# Designing a minibinder against a DUF3568 family protein

The target, a DUF3568 family protein from Verrucomicrobiota, possibly one domain of it: MKKLLAVIAVALGATLASGCYKNQEGRYKPGVPFSKDTIEGRYERPVDQVYEAAKATLVFNGALTGDNATAKVLTGNVNGRQLWVRVDEVEPRITRLQVQARRKGGRGDVDLAAEINTQIALRLR

The starting binder, 87 residues long: SEEEEEEEVKEQILAFAHKNVTAFEAKVVKELNAGISEKTRKELRKEGKSIYATIMAVAKANDKALNIEDKEFKRYMERAKMAIEVL

The two are predicted to dock like this:
């Protein structure tokens, strides 16, 4: 059992090494710390569509804790990490998604943020 | 103890599922963003089905440690399915 698991894990191992994050210049906004360790995605999709995909992703992970539909900000708790998600239009027809995750000690968890961003991207296909 | 060993095996299977599903999801998004060819799409679909089948086989071979109805396990299996279905 353990030997089989180890062999399979090695054979199927892959990494999320696609650049630690796609971060625009850090920008302060009230209530959401979107500076360092933020994963950013850009989508040629309406803001509301991206926002609903992000919400569905947090709900799927069992974790939606806050939903500010006016500001397009979502909060959640996934695997003991606090998630912040923001969605806004940055250019005509271009929606920006920003995802940040923090561990209980306050350090960023870029891998989880990337994981959540990927799940959102898949829902937008 | 047997209970401690079973919990360790469960954790290893869930970690295996997490690692492989997460990597596959990222690969699918990367290839779709790059403009996926039909050949690559078919190859990825086959890869995803293989990952799904492998994780399920490992779980079934260890059914004393991990019940396939486990919520976390089912979430990983559903994530893999969703990534395959996008292709």
């Amino acid at each position: 059992m353990k030997k089989l698991l180890a062999v399979i894990a090695v054979a199927l191992g892959a990494t999320l090494a696609s650049g630690c994050y796609k971060n625009q210049e850090g920008r302060y906004k009230p209530g959401v710390p979107f500076s360092k360790d933020t994963i950013e995605g850009r989508y040629e999709r309406p803001v509301d569509q991206v926002y609903e995909a992000a919400k569905a992703t947090l709900v799927f992970n069992g974790a939606l804790t806050g939903d500010n539909a006016t500001a397009k900000v979502l909060t959640g708790n996934v695997n003991g990490r606090q998630l912040w998600v923001r969605v806004d239009e940055v250019e005509p027809r271009i929606t920006r998604l920003q995802v940040q995750a923090r561990r209980k000690g306050g350090r960023g968890d870029v891998d989880l943020a990337a994981e959540i961003n990927t799940q959102i991207a898949l829902r937008l296909r | 103890s047997e209970e401690e060993e079973e919990e360790e095996v469960k954790e290893q299977i869930l970690a295996f599922a997490h690692k492989n599903v997460t990597a596959f999801e990222a690969k699918v998004v990367k290839e779709l963003n790059a403009g996926i060819s039909e050949k690559t799409r078919k190859e990825l679909r086959k890869e995803g089905k293989s990952i799904y089948a492998t994780i399920m086989a490992v779980a079934k071979a260890n059914d004393k440690a991990l019940n396939i109805e486990d919520k976390e396990f089912k979430r990983y299996m559903e994530r893999a399915k969703m990534a395959i279905e996008v292709l």

The site includes the target's helical stretch from Glu115 to Arg123, the terminal Arg125, Phe60 on another helix, and the N-terminal residues Lys2, Ile8 and Leu12. The binder meets it mainly with helices 1 and 3.

All structures and effects on binding here are computed predictions, not measurements. Each mutant changes the binder and is compared with the parent sequence, the best design so far.

## 1. Positions 23 and 32

Helix 1 receives lysine in place of both Ala23, which grazes target Leu16, and Leu32, which has no steady contact. The predicted outcome is a decline in binding. The binder shifts, and Lys23 makes no lasting contact. Lys32 lies against target Arg125, where like charges may be unfavorable.

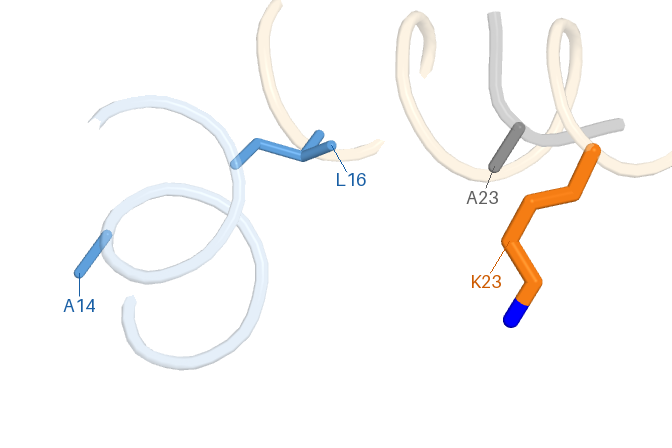
Lysine in place of Ala23 near target Ala14 and Leu16, with the old side chain gray, the new orange and target residues blue. Each close-up shows one of several predicted models, with close polar atoms joined by dashes; the description keeps to bonds found in a majority of the models.

## 2. Positions 18 and 32

This mutant has tyrosine in place of His18, which hydrogen-bonds to target Glu115, and isoleucine in place of Leu32. Its complex is predicted to be looser than the parent's. Tyr18 keeps the bond and adds packing, while Ile32 reaches target Arg125, so the contacts do not explain the loss.

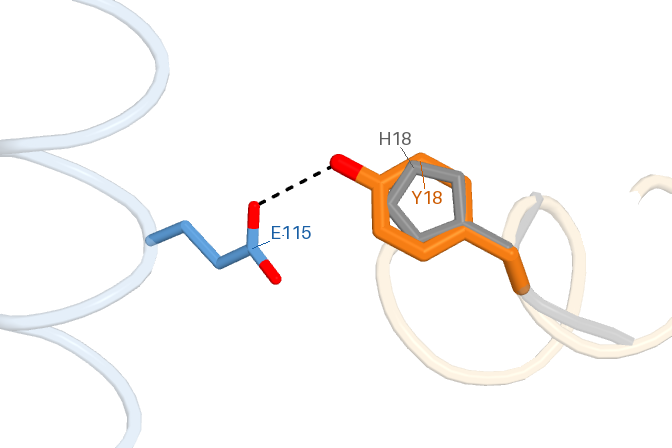
Tyrosine in place of His18, with target Glu115.

## 3. Positions 39 and 82

Next come glutamate in place of Lys39, a helix 2 residue without steady contacts, and arginine in place of Met82, which brushes target Arg123 from helix 3. In the prediction this mutant outperforms the parent, and it takes over that role. Glu39 stays out of contact, while Arg82 packs against Arg123 despite their like charges. Arginines can stack, which may help, but either change could be responsible.

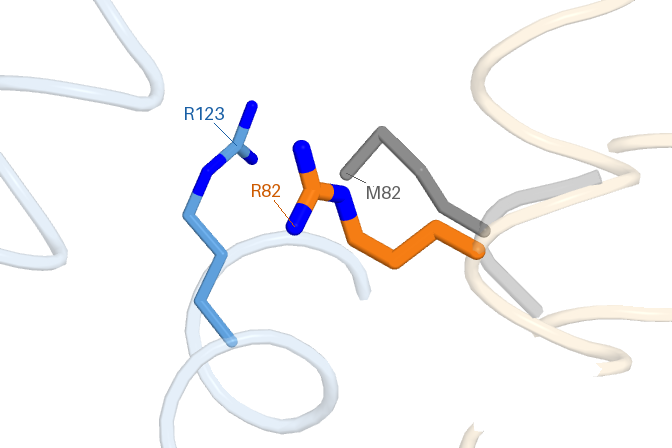
Arginine in place of Met82, with target Arg123.

## 4. Positions 32 and 82

Leu32 now rests on target Arg125, and Arg82 on target Arg123. Swapping in serine and phenylalanine, respectively, is expected to give a much weaker binder. Phe82 packs against target Leu122 and Arg123, and the backbone of binder Val86 gains a hydrogen bond to Arg125. However, Ser32 loses its contact and binder Arg75 leaves target Phe60, losses that may outweigh the gains.

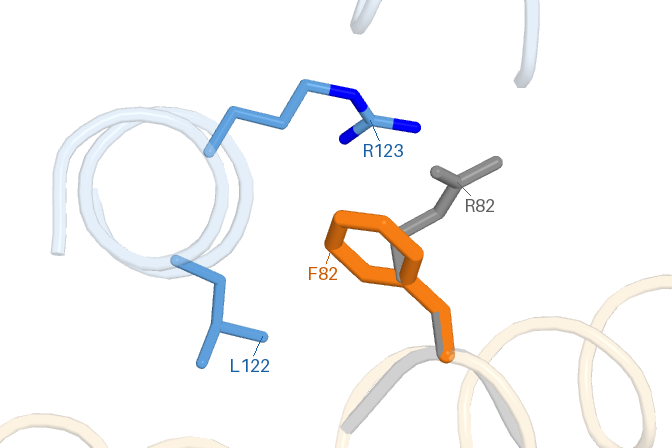
Phenylalanine in place of Arg82, with target Leu122 and Arg123.

## 5. Positions 25 and 29

The changes are glutamine in place of Glu25, which lies against target Leu122, and serine in place of Val29, which touches target Thr118, Ala121 and Leu122. The modelled result is a steep decline, with no reliable placement of the binder. Small, polar serine plausibly covers this largely nonpolar patch poorly, though Gln25 may share the blame.

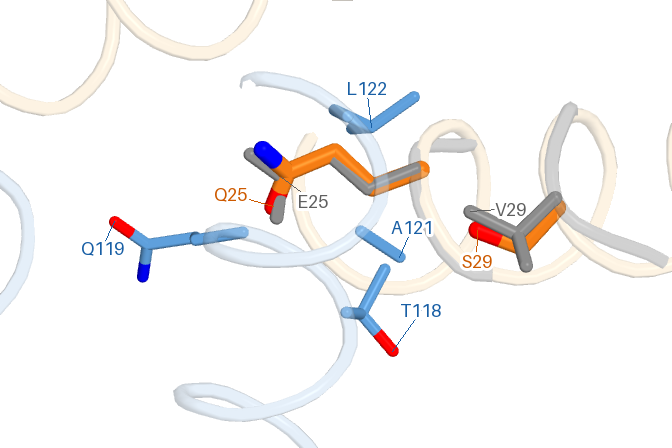
Serine in place of Val29 and glutamine in place of Glu25, with target Thr118, Ala121 and Leu122.

## 6. Positions 16 and 26

Here helix 1 has leucine in place of Phe16, which has lost its starting contacts with target Ile8 and Leu12, and arginine in place of Ala26, which skims target Thr118. The complex is predicted to be tighter, and the mutant becomes the parent. In a different binding pose, Leu16 packs against Ile8, and Arg26 lightly touches target Asp111 and Thr118. Restored hydrophobic packing and a nearby opposite charge could both contribute.

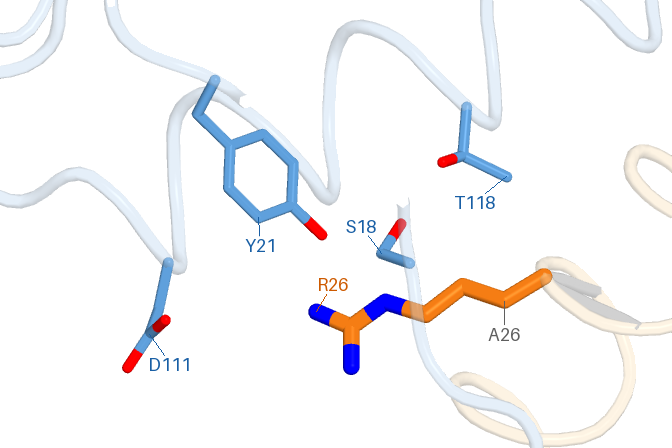
Arginine in place of Ala26, with target Ser18, Tyr21, Asp111 and Thr118.

## 7. Positions 61 and 78

This mutant carries lysine in place of Ala61, which has no steady contact, and asparagine in place of Glu78, which leans on target Phe60. Its predicted binding roughly matches that of the parent, which is retained. Lys61 finds no partner and Asn78 still touches Phe60, suggesting that this contact needs no negative charge.

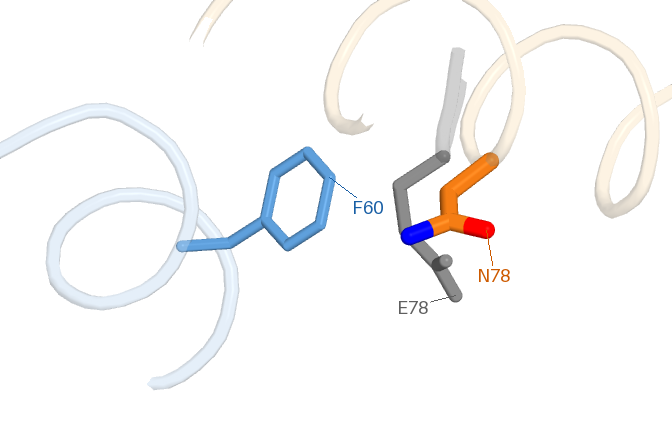
Asparagine in place of Glu78, with target Phe60.

## 8. Positions 12 and 79

Gln12 touches target Leu5, while Arg79 packs against target Phe60, Glu115 and Gln119 and forms a salt bridge with Glu115. Swapping in asparagine at 12 and glutamate at 79 is predicted to weaken binding greatly. No dependable pose emerges. Reversing the charge beside Glu115 probably turns attraction into repulsion, although the effect of Asn12 cannot be separated.

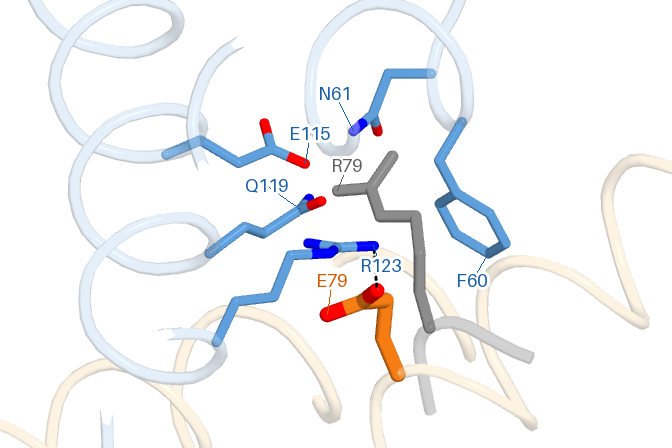
Glutamate in place of Arg79, with target Phe60, Glu115 and Gln119.

## 9. Positions 16 and 82

Two starting residues return: phenylalanine in place of Leu16, which contacts target Ile8, and methionine in place of Arg82, beside target Arg123. The computed outcome is a decline. Phe16 loses the contact, while Met82 still packs against Arg123. At least one of Leu16 and Arg82 therefore seems useful.

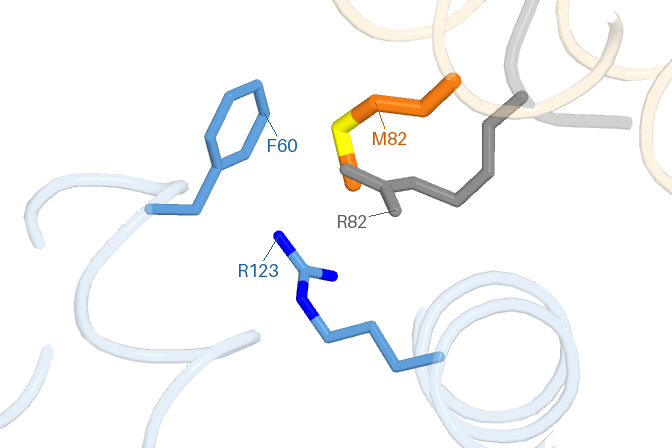
Methionine in place of Arg82, with target Phe60 and Arg123.

## 10. Positions 22 and 82

This mutant has arginine in place of Thr22, which sits against target Glu115, and tryptophan in place of Arg82, the neighbor of target Arg123. The complex is predicted to be far looser, and its arrangement is uncertain. Both side chains grow, so crowding may override any attraction between Arg22 and Glu115.

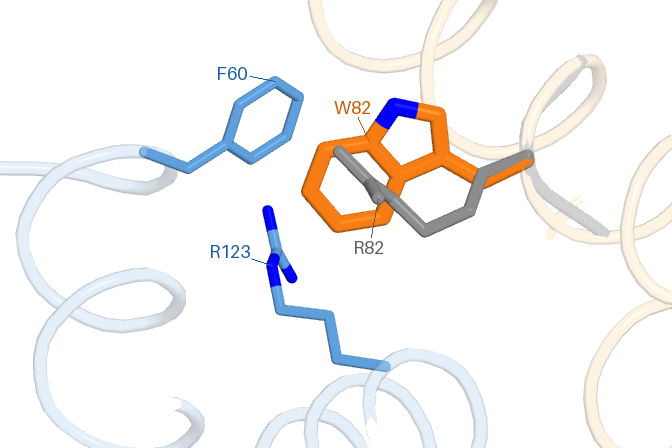
Tryptophan in place of Arg82, with target Phe60 and Arg123.

## 11. Positions 29 and 32

Consider tryptophan in place of Val29, which covers target Ala121 and Leu122, and methionine in place of Leu32, which holds target Arg125 through packing and a backbone hydrogen bond. The mutant falls far below the parent in predicted binding and has no convincing pose. Both newcomers are hydrophobic, so shape is the likelier problem, perhaps the bulk of tryptophan.

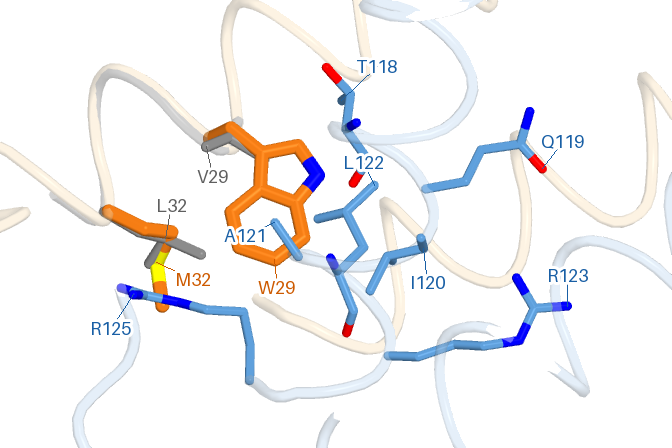
Tryptophan in place of Val29 and methionine in place of Leu32, with target Ala121, Leu122 and Arg125.

## 12. Positions 12 and 25

Gln12 contacts target Leu5, and Glu25 target Leu122. Swapping in histidine and aspartate, respectively, is expected to leave a much weaker binder. Its position cannot be predicted with confidence. Aspartate keeps the charge but shortens the reach, so charge alone may not suffice at 25; His12 could also be at fault.

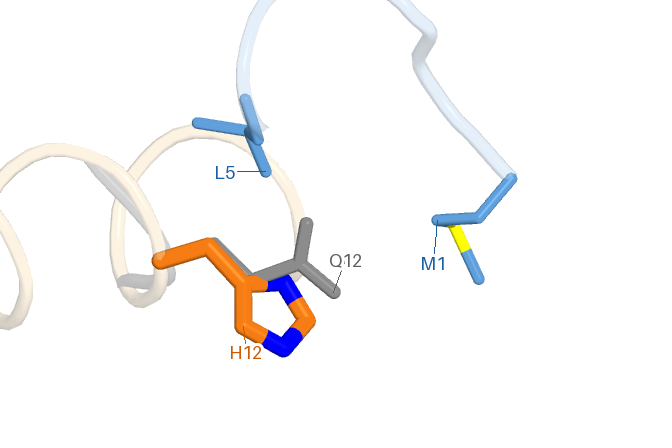
Histidine in place of Gln12, with target Met1 and Leu5.

## 13. Positions 12 and 82

The changes are leucine in place of Gln12, next to target Leu5, and aspartate in place of Arg82, next to target Arg123. The predicted outcome is a decline. Neither new residue holds a contact, and binder Thr22 slips off target Glu115. Aspartate complements Arg123 in charge but may be too short to engage it.

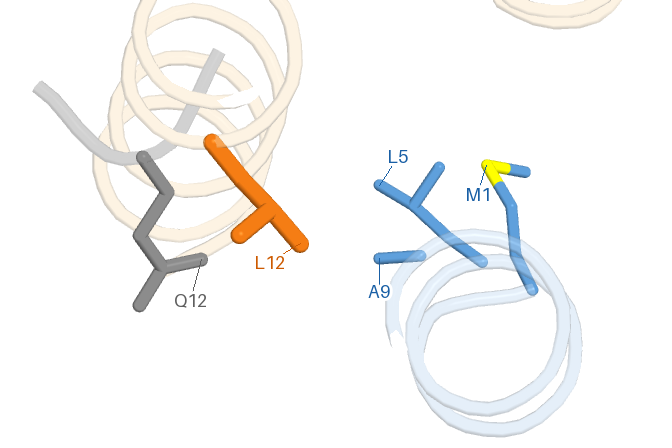
Leucine in place of Gln12, with target Met1, Leu5 and Ala9.

## 14. Positions 25 and 82

Here we have methionine in place of Glu25, on target Leu122, and glutamine in place of Arg82, on target Arg123. The modelled complex is much looser, with no trustworthy pose. Methionine should suit a leucine, and glutamine removes a like-charge pairing, so the parent's contacts offer no simple explanation.

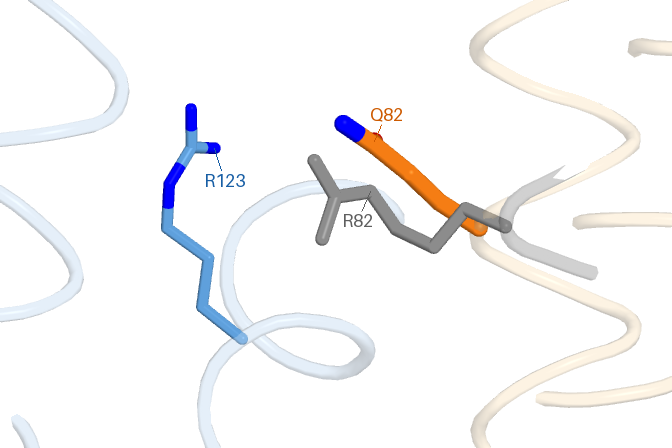
Glutamine in place of Arg82, with target Arg123.

## 15. Positions 33 and 43

This mutant carries aspartate in place of Asn33, which hydrogen-bonds to target Arg125 from helix 1, and alanine in place of Glu43, a helix 2 residue without steady contacts. It is predicted to outperform the parent, and both changes are kept. The binder shifts, Asp33 gives up the bond and only brushes target Gly26, and Ala43 finds no partner. These contacts leave the gain unexplained.

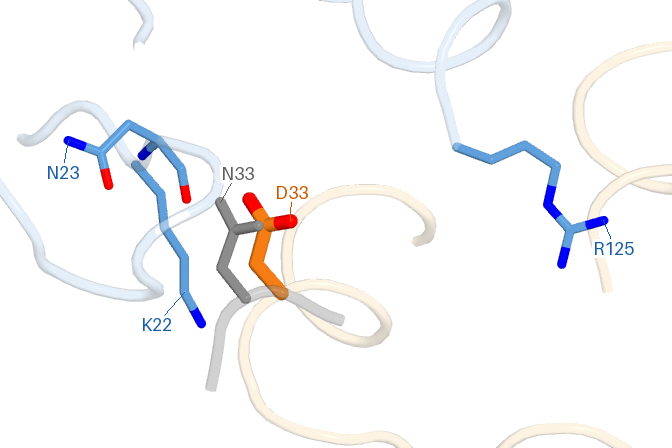
Aspartate in place of Asn33, with target Lys22, Asn23 and Arg125.

## 16. Positions 25 and 86

Glu25 packs against target Leu122, and Val86, near the binder's C-terminus, against target Arg125. Swapping in serine and tyrosine, respectively, is predicted to weaken binding sharply. The binder again lacks a reliable placement. Serine may offer Leu122 too little surface, or tyrosine may crowd Arg125.

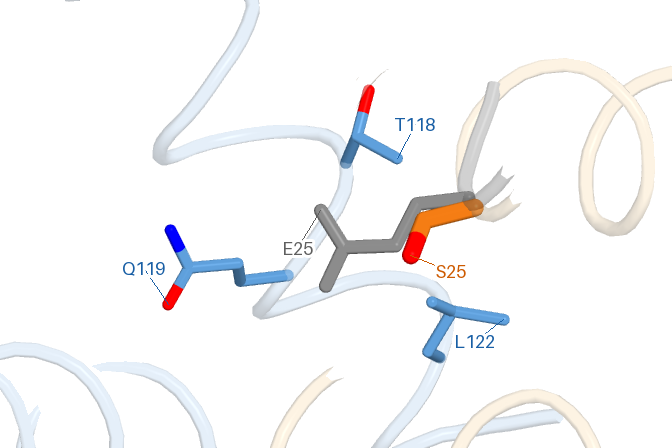
Serine in place of Glu25, with target Thr118, Gln119 and Leu122.

## What this target wants from a binder

Mutant 15 is the best overall, with a confidently modelled interface and far better predicted binding than the start. It carries Leu16, Arg26, Asp33, Glu39, Ala43 and Arg82.

Its sequence: SEEEEEEEVKEQILALAHKNVTAFERKVVKELDAGISEETRKALRKEGKSIYATIMAVAKANDKALNIEDKEFKRYMERAKRAIEVL

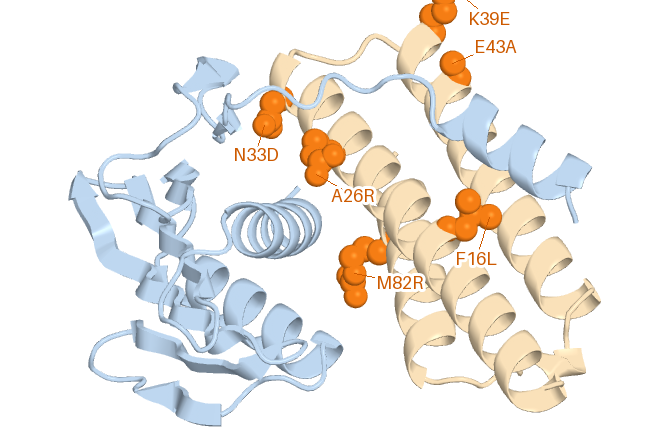
The final complex, with the target pale blue, the binder pale orange and side chains that differ from the start as orange spheres.

Because the changes came in pairs, preferences at single positions remain inferences. Around target Glu115, the predictions favor hydrogen bonds from binder His18 and Thr22 and a salt bridge from Arg79. Around target Leu122, they favor compact hydrophobic side chains, Val28 and Val29, alongside Glu25. Every mutant that replaces Glu25 fares far worse.

On binder helix 3, Arg75, Glu78 and Arg79 surround target Phe60, with asparagine apparently tolerated at 78. Arginine is favored at 82 despite facing target Arg123, and Val86 covers target Arg125. Binder Val9, Leu16 and Val58 add aliphatic packing against target Met1, Ile8 and Leu4, respectively.

The predictions argue against a negative charge at binder position 79, against serine or tryptophan at 29, and against bulky replacements at 22, 82 and 86. They also favor keeping Gln12 and Leu32, since every mutant altering either binds less well in the models.